Side-chain replacements in a minibinder against an XRE family regulator

The target was a bacterial XRE family transcriptional regulator.

Target sequence: MSDGSEVPRGTGNVFADLGDANADAKQLKAQLAVEIIATLDRQSLSVREAAELAHVDPADIQRIRKADLSRFTVDRLLHILAAAA

Starting binder sequence: SKKEIKKEFKKEFKKIVKSKESIEEAKEKLKKLLEDAVKKLVDDEEEAKKKLKAVLELYDAIATILKNAMEGSDERIEKSGQFIFNVVAYYANQ

Backbone model:
Amino acid sequence: MSDGSEVPRGTGNVFADLGDANADAKQLKAQLAVEIIATLDRQSLSVREAAELAHVDPADIQRIRKADLSRFTVDRLLHILAAAA
Amino acid sequence: SKKEIKKEFKKEFKKIVKSKESIEEAKEKLKKLLEDAVKKLVDDEEEAKKKLKAVLELYDAIATILKNAMEGSDERIEKSGQFIFNVVAYYANQ
Repeated sequence: MSDGSEVPRGTGNVFADLGDANADAKQLKAQLAVEIIATLDRQSLSVREAAELAHVDPADIQRIRKADLSRFTVDRLLHILAAAA
Repeated sequence: SKKEIKKEFKKEFKKIVKSKESIEEAKEKLKKLLEDAVKKLVDDEEEAKKKLKAVLELYDAIATILKNAMEGSDERIEKSGQFIFNVVAYYANQ
């Protein structure tokens, strides 16, 4: 958005206005998590093996599977996907 | 406009996936499509170069999405094109 204060209309969509970049990032993170898990599942890897392949801690693989993505950036998840390929 | 750029991107992505070319040929066409999209989304030439560099550092990850789309349904192709454009637009808007 180029002008976030142009048309305030009460409480509707205030959260989205305040977090436009976060909303886009959150959507991308969800999509990336799906692709990462699909890529890893095709390889039939244990959590430890998947973590080793993707260069992350095993806890991070579990976080991705649970869609617990707040600790990850879009950039970080894209690098994980690249390593898993 | 961004909507028109997105529509054209998705259309060209679908063409790449549905052509009966090798994954290596498809990846090369994808790289050119990414370059074109960044150039259209970013007005300043120097900023476009920086944003493109960021996008191309993730080329292997984006190419994995292409590879999966080439094995998928029309619905997967549509979602994959949408997704890749969203990645490009995200970095273009940074």

All structures and effects on binding described here were computed from predicted complexes, and none was measured.

1. The mutant carrying N68T and Y91W was predicted to bind far worse than the starting design. Binder N68, on helix 3, had hydrogen-bonded to target E35 and R42, while Y91, on helix 4, had hydrogen-bonded to target D75 and rested against L78. The mutant could not be placed reliably, and neither replacement could be blamed alone. Both were dropped.

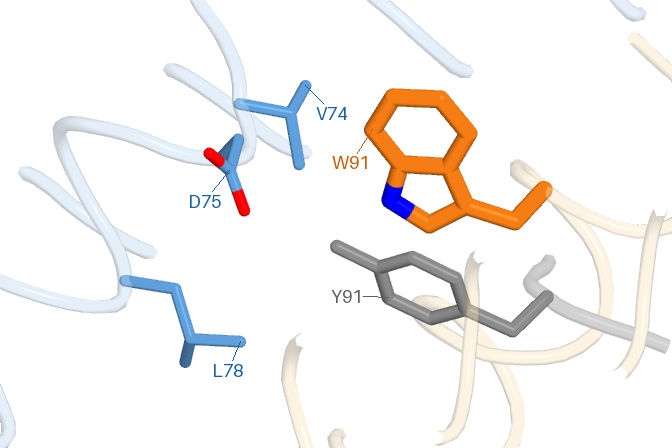
Y91W beside target V74, D75 and L78, with the old side chain gray, the new one orange and the target residues blue. Only one of the repeated predictions is pictured each time, with dashes for its possible hydrogen bonds; the text follows the consensus of the predictions, so the two can differ.

2. After I62L, the binder was expected to bind about as before. Neither isoleucine nor leucine at this helix 3 position kept a steady contact with the target, which may explain the indifference, although binder N68 lost its hydrogen bond to target E35. The starting design remained the running best.

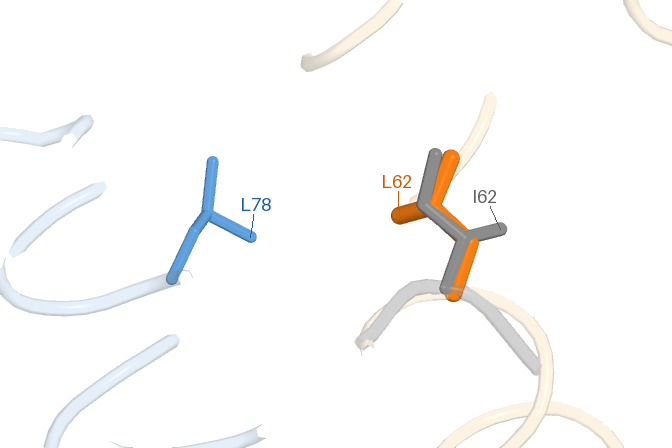
I62L near target L78, with the old binder laid onto the new pose.

3. What L58M and Y90P together produced was weaker predicted binding. Binder L58, on helix 3, had lain against target L78 and H79, and Y90, on helix 4, against target L28 and V74. No trustworthy pose emerged for the mutant. Proline may have disrupted the helix, but its effect was not separated from the methionine's. Neither was kept.

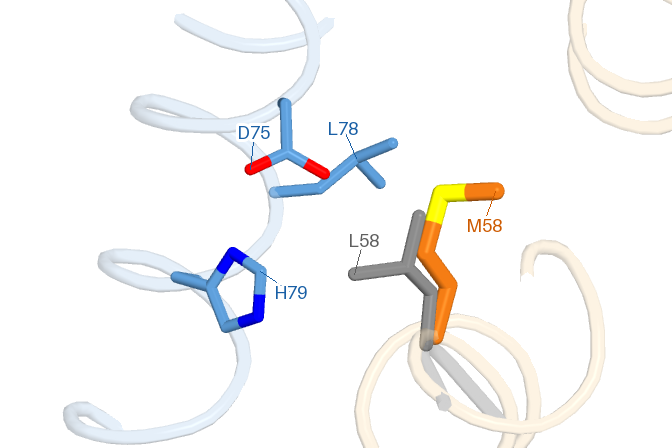
L58M with target D75, L78 and H79, the mutant laid onto the earlier design's pose.

4. Given L58F, computed binding rose. The phenylalanine kept the leucine's contacts with target L78 and H79 and also reached D75, suggesting that a broad ring covered this stretch of target helix better. The gain came despite the loss of the hydrogen bond from binder N68 to target E35. This mutant became the running best.

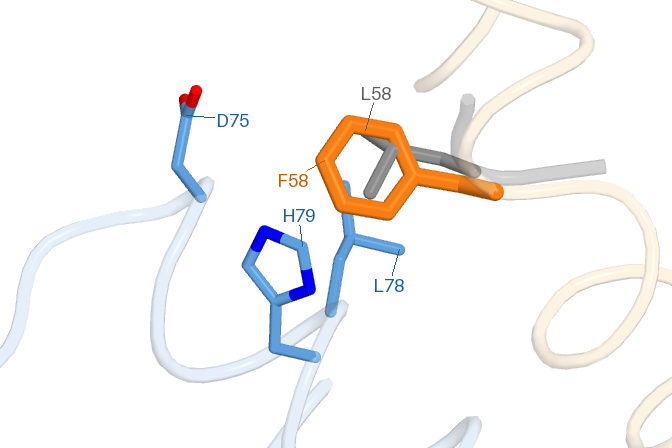
L58F with target D75, L78 and H79.

5. The mutant combining I62L and V87I performed far better than the running best in the predictions. Binder L62 still had no steady target contact. On helix 4, V87 had touched target L28 and L78, whereas I87 touched only L78, and binder N68 regained its hydrogen bond to target E35. Since I62L alone had been neutral in the starting design, V87I seemed the likelier contributor, perhaps through a snugger fit, though a joint effect remained possible. Both replacements were carried forward.

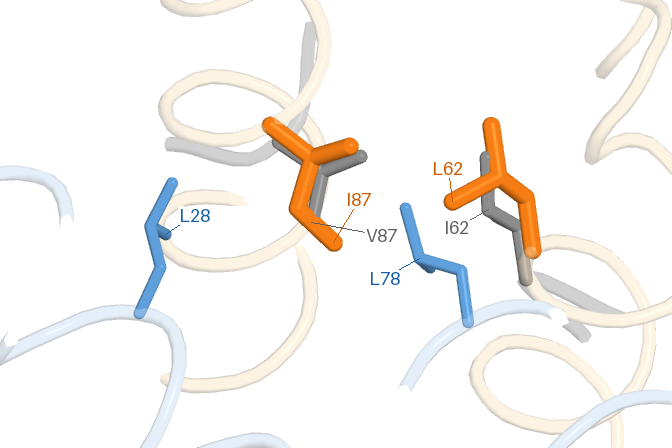
V87I and I62L with target L28 and L78.

6. The N68D mutant was predicted to bind worse. The neutral amide had hydrogen-bonded to target E35 and R42; aspartate formed a salt bridge with R42 but put a negative charge beside E35, a likely source of repulsion. The pose shifted, and although binder N86 gained a hydrogen bond to target Q31, binder F58, A61 and I65 lost contact with target D75, L78 and L81, respectively. N68 was retained.

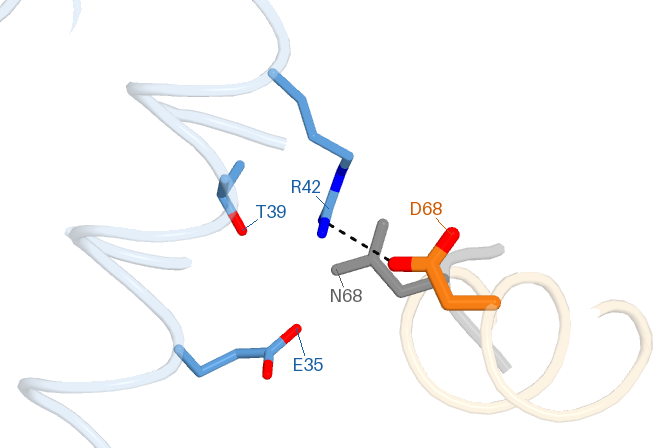
N68D with target E35, T39 and R42.

7. After F58W, the binder was expected to bind more loosely. Tryptophan met target D75, L78 and H79, just as phenylalanine had. Elsewhere, binder A61 came away from target L78 and binder N86 gained a hydrogen bond to target Q31. The larger ring may have disturbed neighboring packing, and F58 stayed.

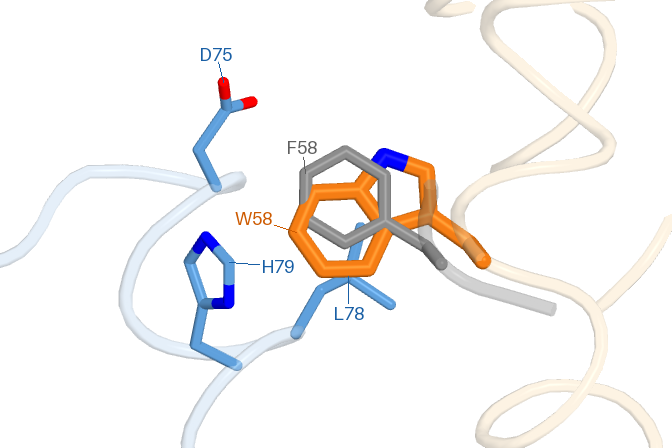
F58W with target D75, L78 and H79.

8. D60W produced weaker modelled binding. At this helix 3 position, aspartate and tryptophan alike only grazed target A82, so the contacts did not explain the decline. The replacement was dropped.

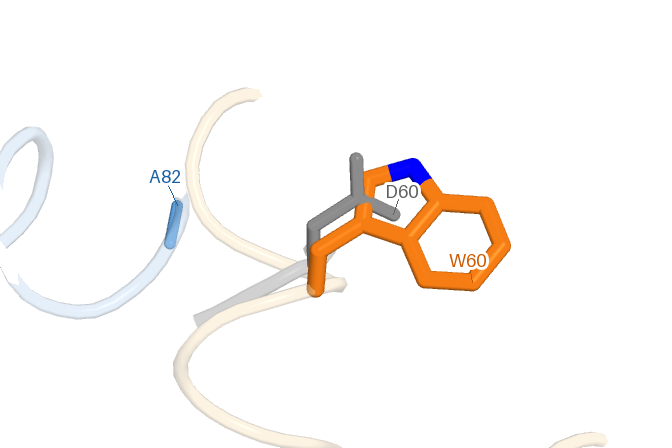
D60W with target A82.

9. With F58D, predicted binding fell sharply. Where the ring had spanned target D75, L78 and H79, aspartate reached only L78. Lost nonpolar surface, possibly compounded by an acid near target D75, was the likely cause. The running best was unchanged.

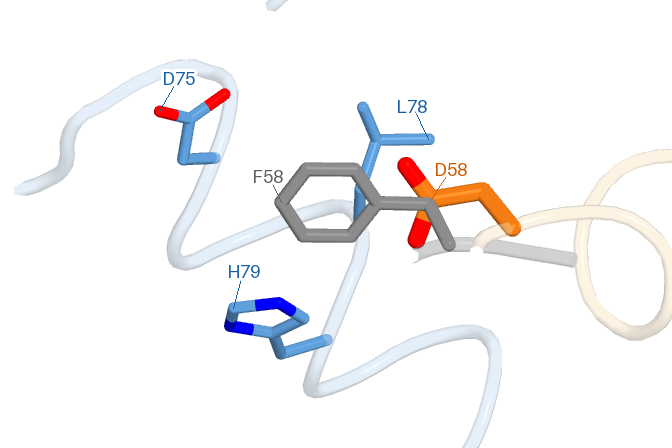
F58D with target D75, L78 and H79.

10. The mutant with R76K and N86I, both on helix 4, was computed to perform far worse than the running best. Lysine preserved the arginine's salt bridge to target E35. Binder N86 had only brushed target L28, and I86 brushed L28 and Q31. These small differences neither accounted for so large a loss nor showed which replacement caused it. Both were discarded.

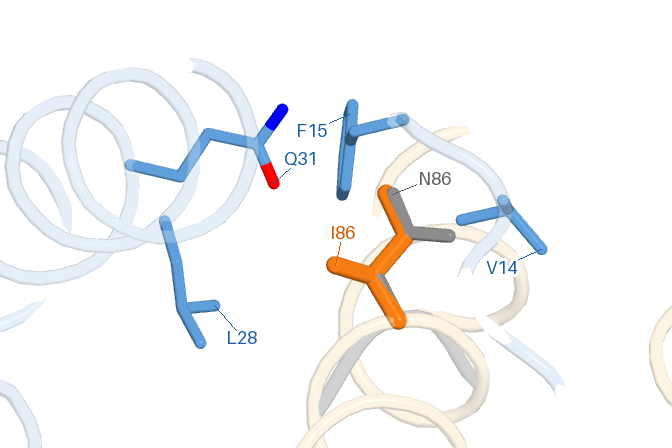
N86I with target V14, F15, L28 and Q31, the old binder laid onto the new pose.

11. For N86W, the prediction was worse binding. Tryptophan settled against target Q27 and L28, where asparagine had hardly reached L28, but the pose shifted. Making room for the ring may have cost more than the added contact returned. N86 stayed.

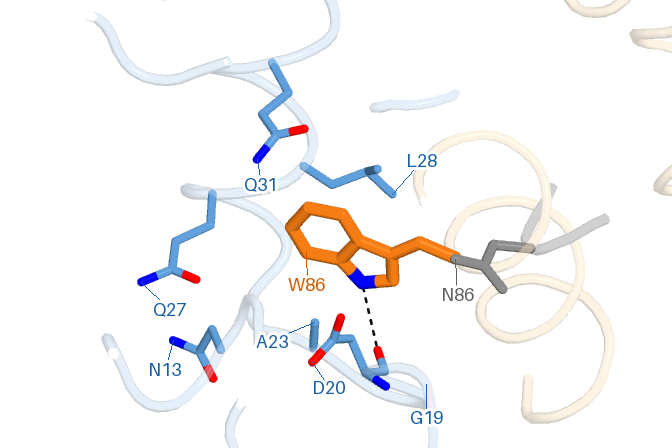
N86W with nearby target residues, including Q27, L28 and Q31.

12. After Y91R, the binder was expected to hold the target more loosely. Tyrosine had lain against target V74, D75 and L78 while hydrogen-bonding to D75. Arginine offered only a salt bridge to D75, the pose moved, and binder Y90 lost contact with target A25. Charge pairing apparently could not make up for the ring's packing, and Y91 was retained.

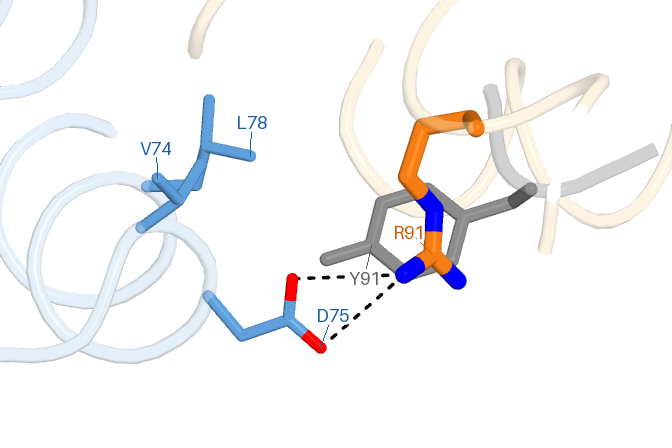
Y91R with target V74, D75 and L78.

13. What N68Y and Y91G produced was much weaker predicted binding. The pair removed both the amide that had bridged target E35 and R42 and the tyrosine that had covered target V74, D75 and L78. The mutant had no dependable pose, so new contacts could not be read, and either replacement might have been responsible. Neither was kept.

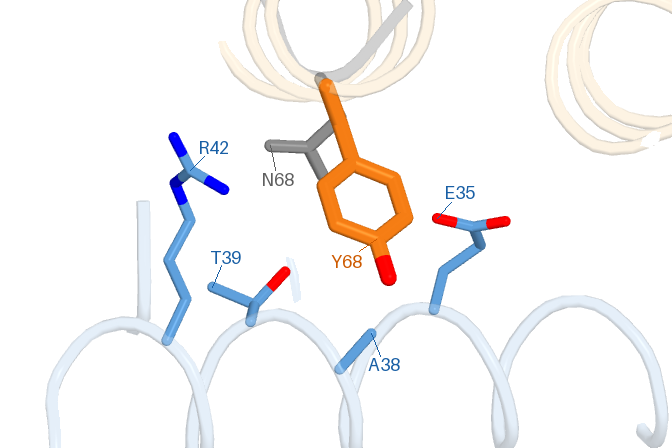
N68Y with target E35, A38, T39 and R42.

14. Given I87Y, computed binding dropped steeply. Tyrosine still touched target L78, as isoleucine had, but target E35 lost both its packing with binder I65 and its hydrogen bond with binder N68. The long ring was probably too bulky for a site that had accommodated valine and isoleucine. I87 stayed.

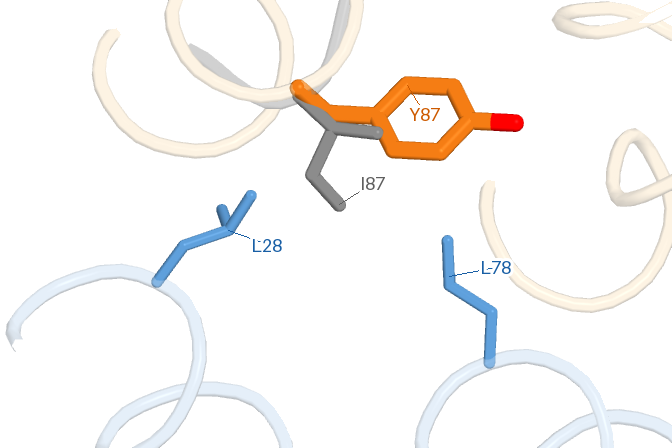
I87Y with target L28 and L78.

15. The Y90I mutant was predicted to perform far worse than the running best. Tyrosine had covered target A25, L28 and V74; isoleucine kept L28 and picked up L18 but lost A25 and V74. The shorter, branched side chain seemingly could not span the same patch, and it was not kept.

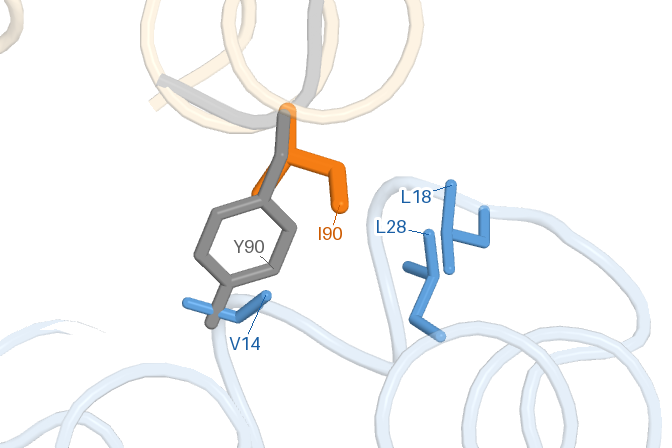
Y90I with target V14, L18 and L28, the old binder laid onto the new pose.

16. The A61L mutant was modelled as binding better. On helix 3, alanine had touched target L78, L81 and A82, while leucine lay against L81 and A82 in a shifted pose. Binder K2 gained a salt bridge to target D24, and binder N86 a hydrogen bond to target Q31. Binder F58, T64 and I65 lost contact with target D75, A85 and E35, respectively. Fuller nonpolar packing and the new polar pairs may have outweighed those losses, and the replacement was kept.

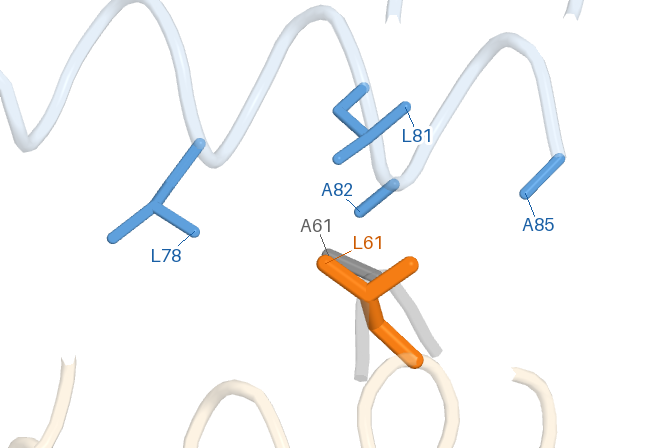
A61L with target L78, L81, A82 and A85.

The best design overall carried L58F, A61L, I62L and V87I. Its interface was predicted with confidence, and its computed binding was far better than that of the starting design.

Final binder sequence: SKKEIKKEFKKEFKKIVKSKESIEEAKEKLKKLLEDAVKKLVDDEEEAKKKLKAVLEFYDLLATILKNAMEGSDERIEKSGQFIFNIVAYYANQ

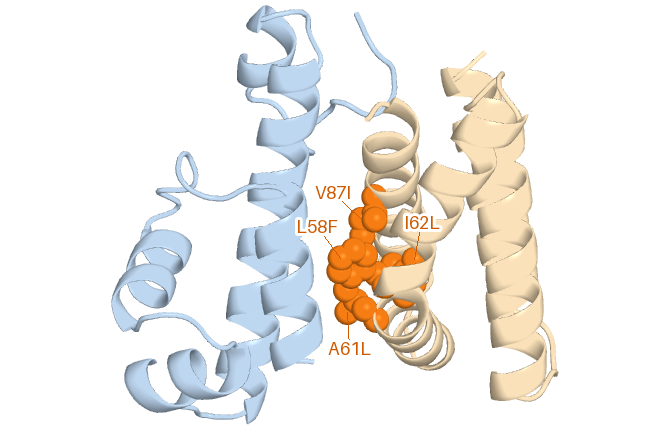
The whole final complex, with the target pale blue, the binder pale orange and the side chains that differ from the start as orange spheres.

The predictions favored a binder whose helices 3 and 4 laid well-sized nonpolar side chains over target L28, V74, L78, L81 and A82. At binder position 58, phenylalanine did better than leucine, tryptophan or aspartate, and at 61 leucine did better than alanine. Position 87 appeared to suit isoleucine, which arrived together with binder L62, and did poorly with tyrosine. Tyrosines were favored at 90, across target L28 and V74, and at 91, where the ring met target L78 and a hydrogen bond reached D75. Binder F83, never replaced, lay against target L28, Q31, L32, E35 and L81.

Around this core, the final model paired binder K2, E57 and N86 with target D24, H79 and Q31, respectively, and the predictions preferred neutral asparagine to aspartate at binder position 68, near target E35. They disfavored an acid at binder position 58, tryptophan at 58, 60 or 86, and giving up the aromatic ring at 90 or 91, even where a salt bridge took its place.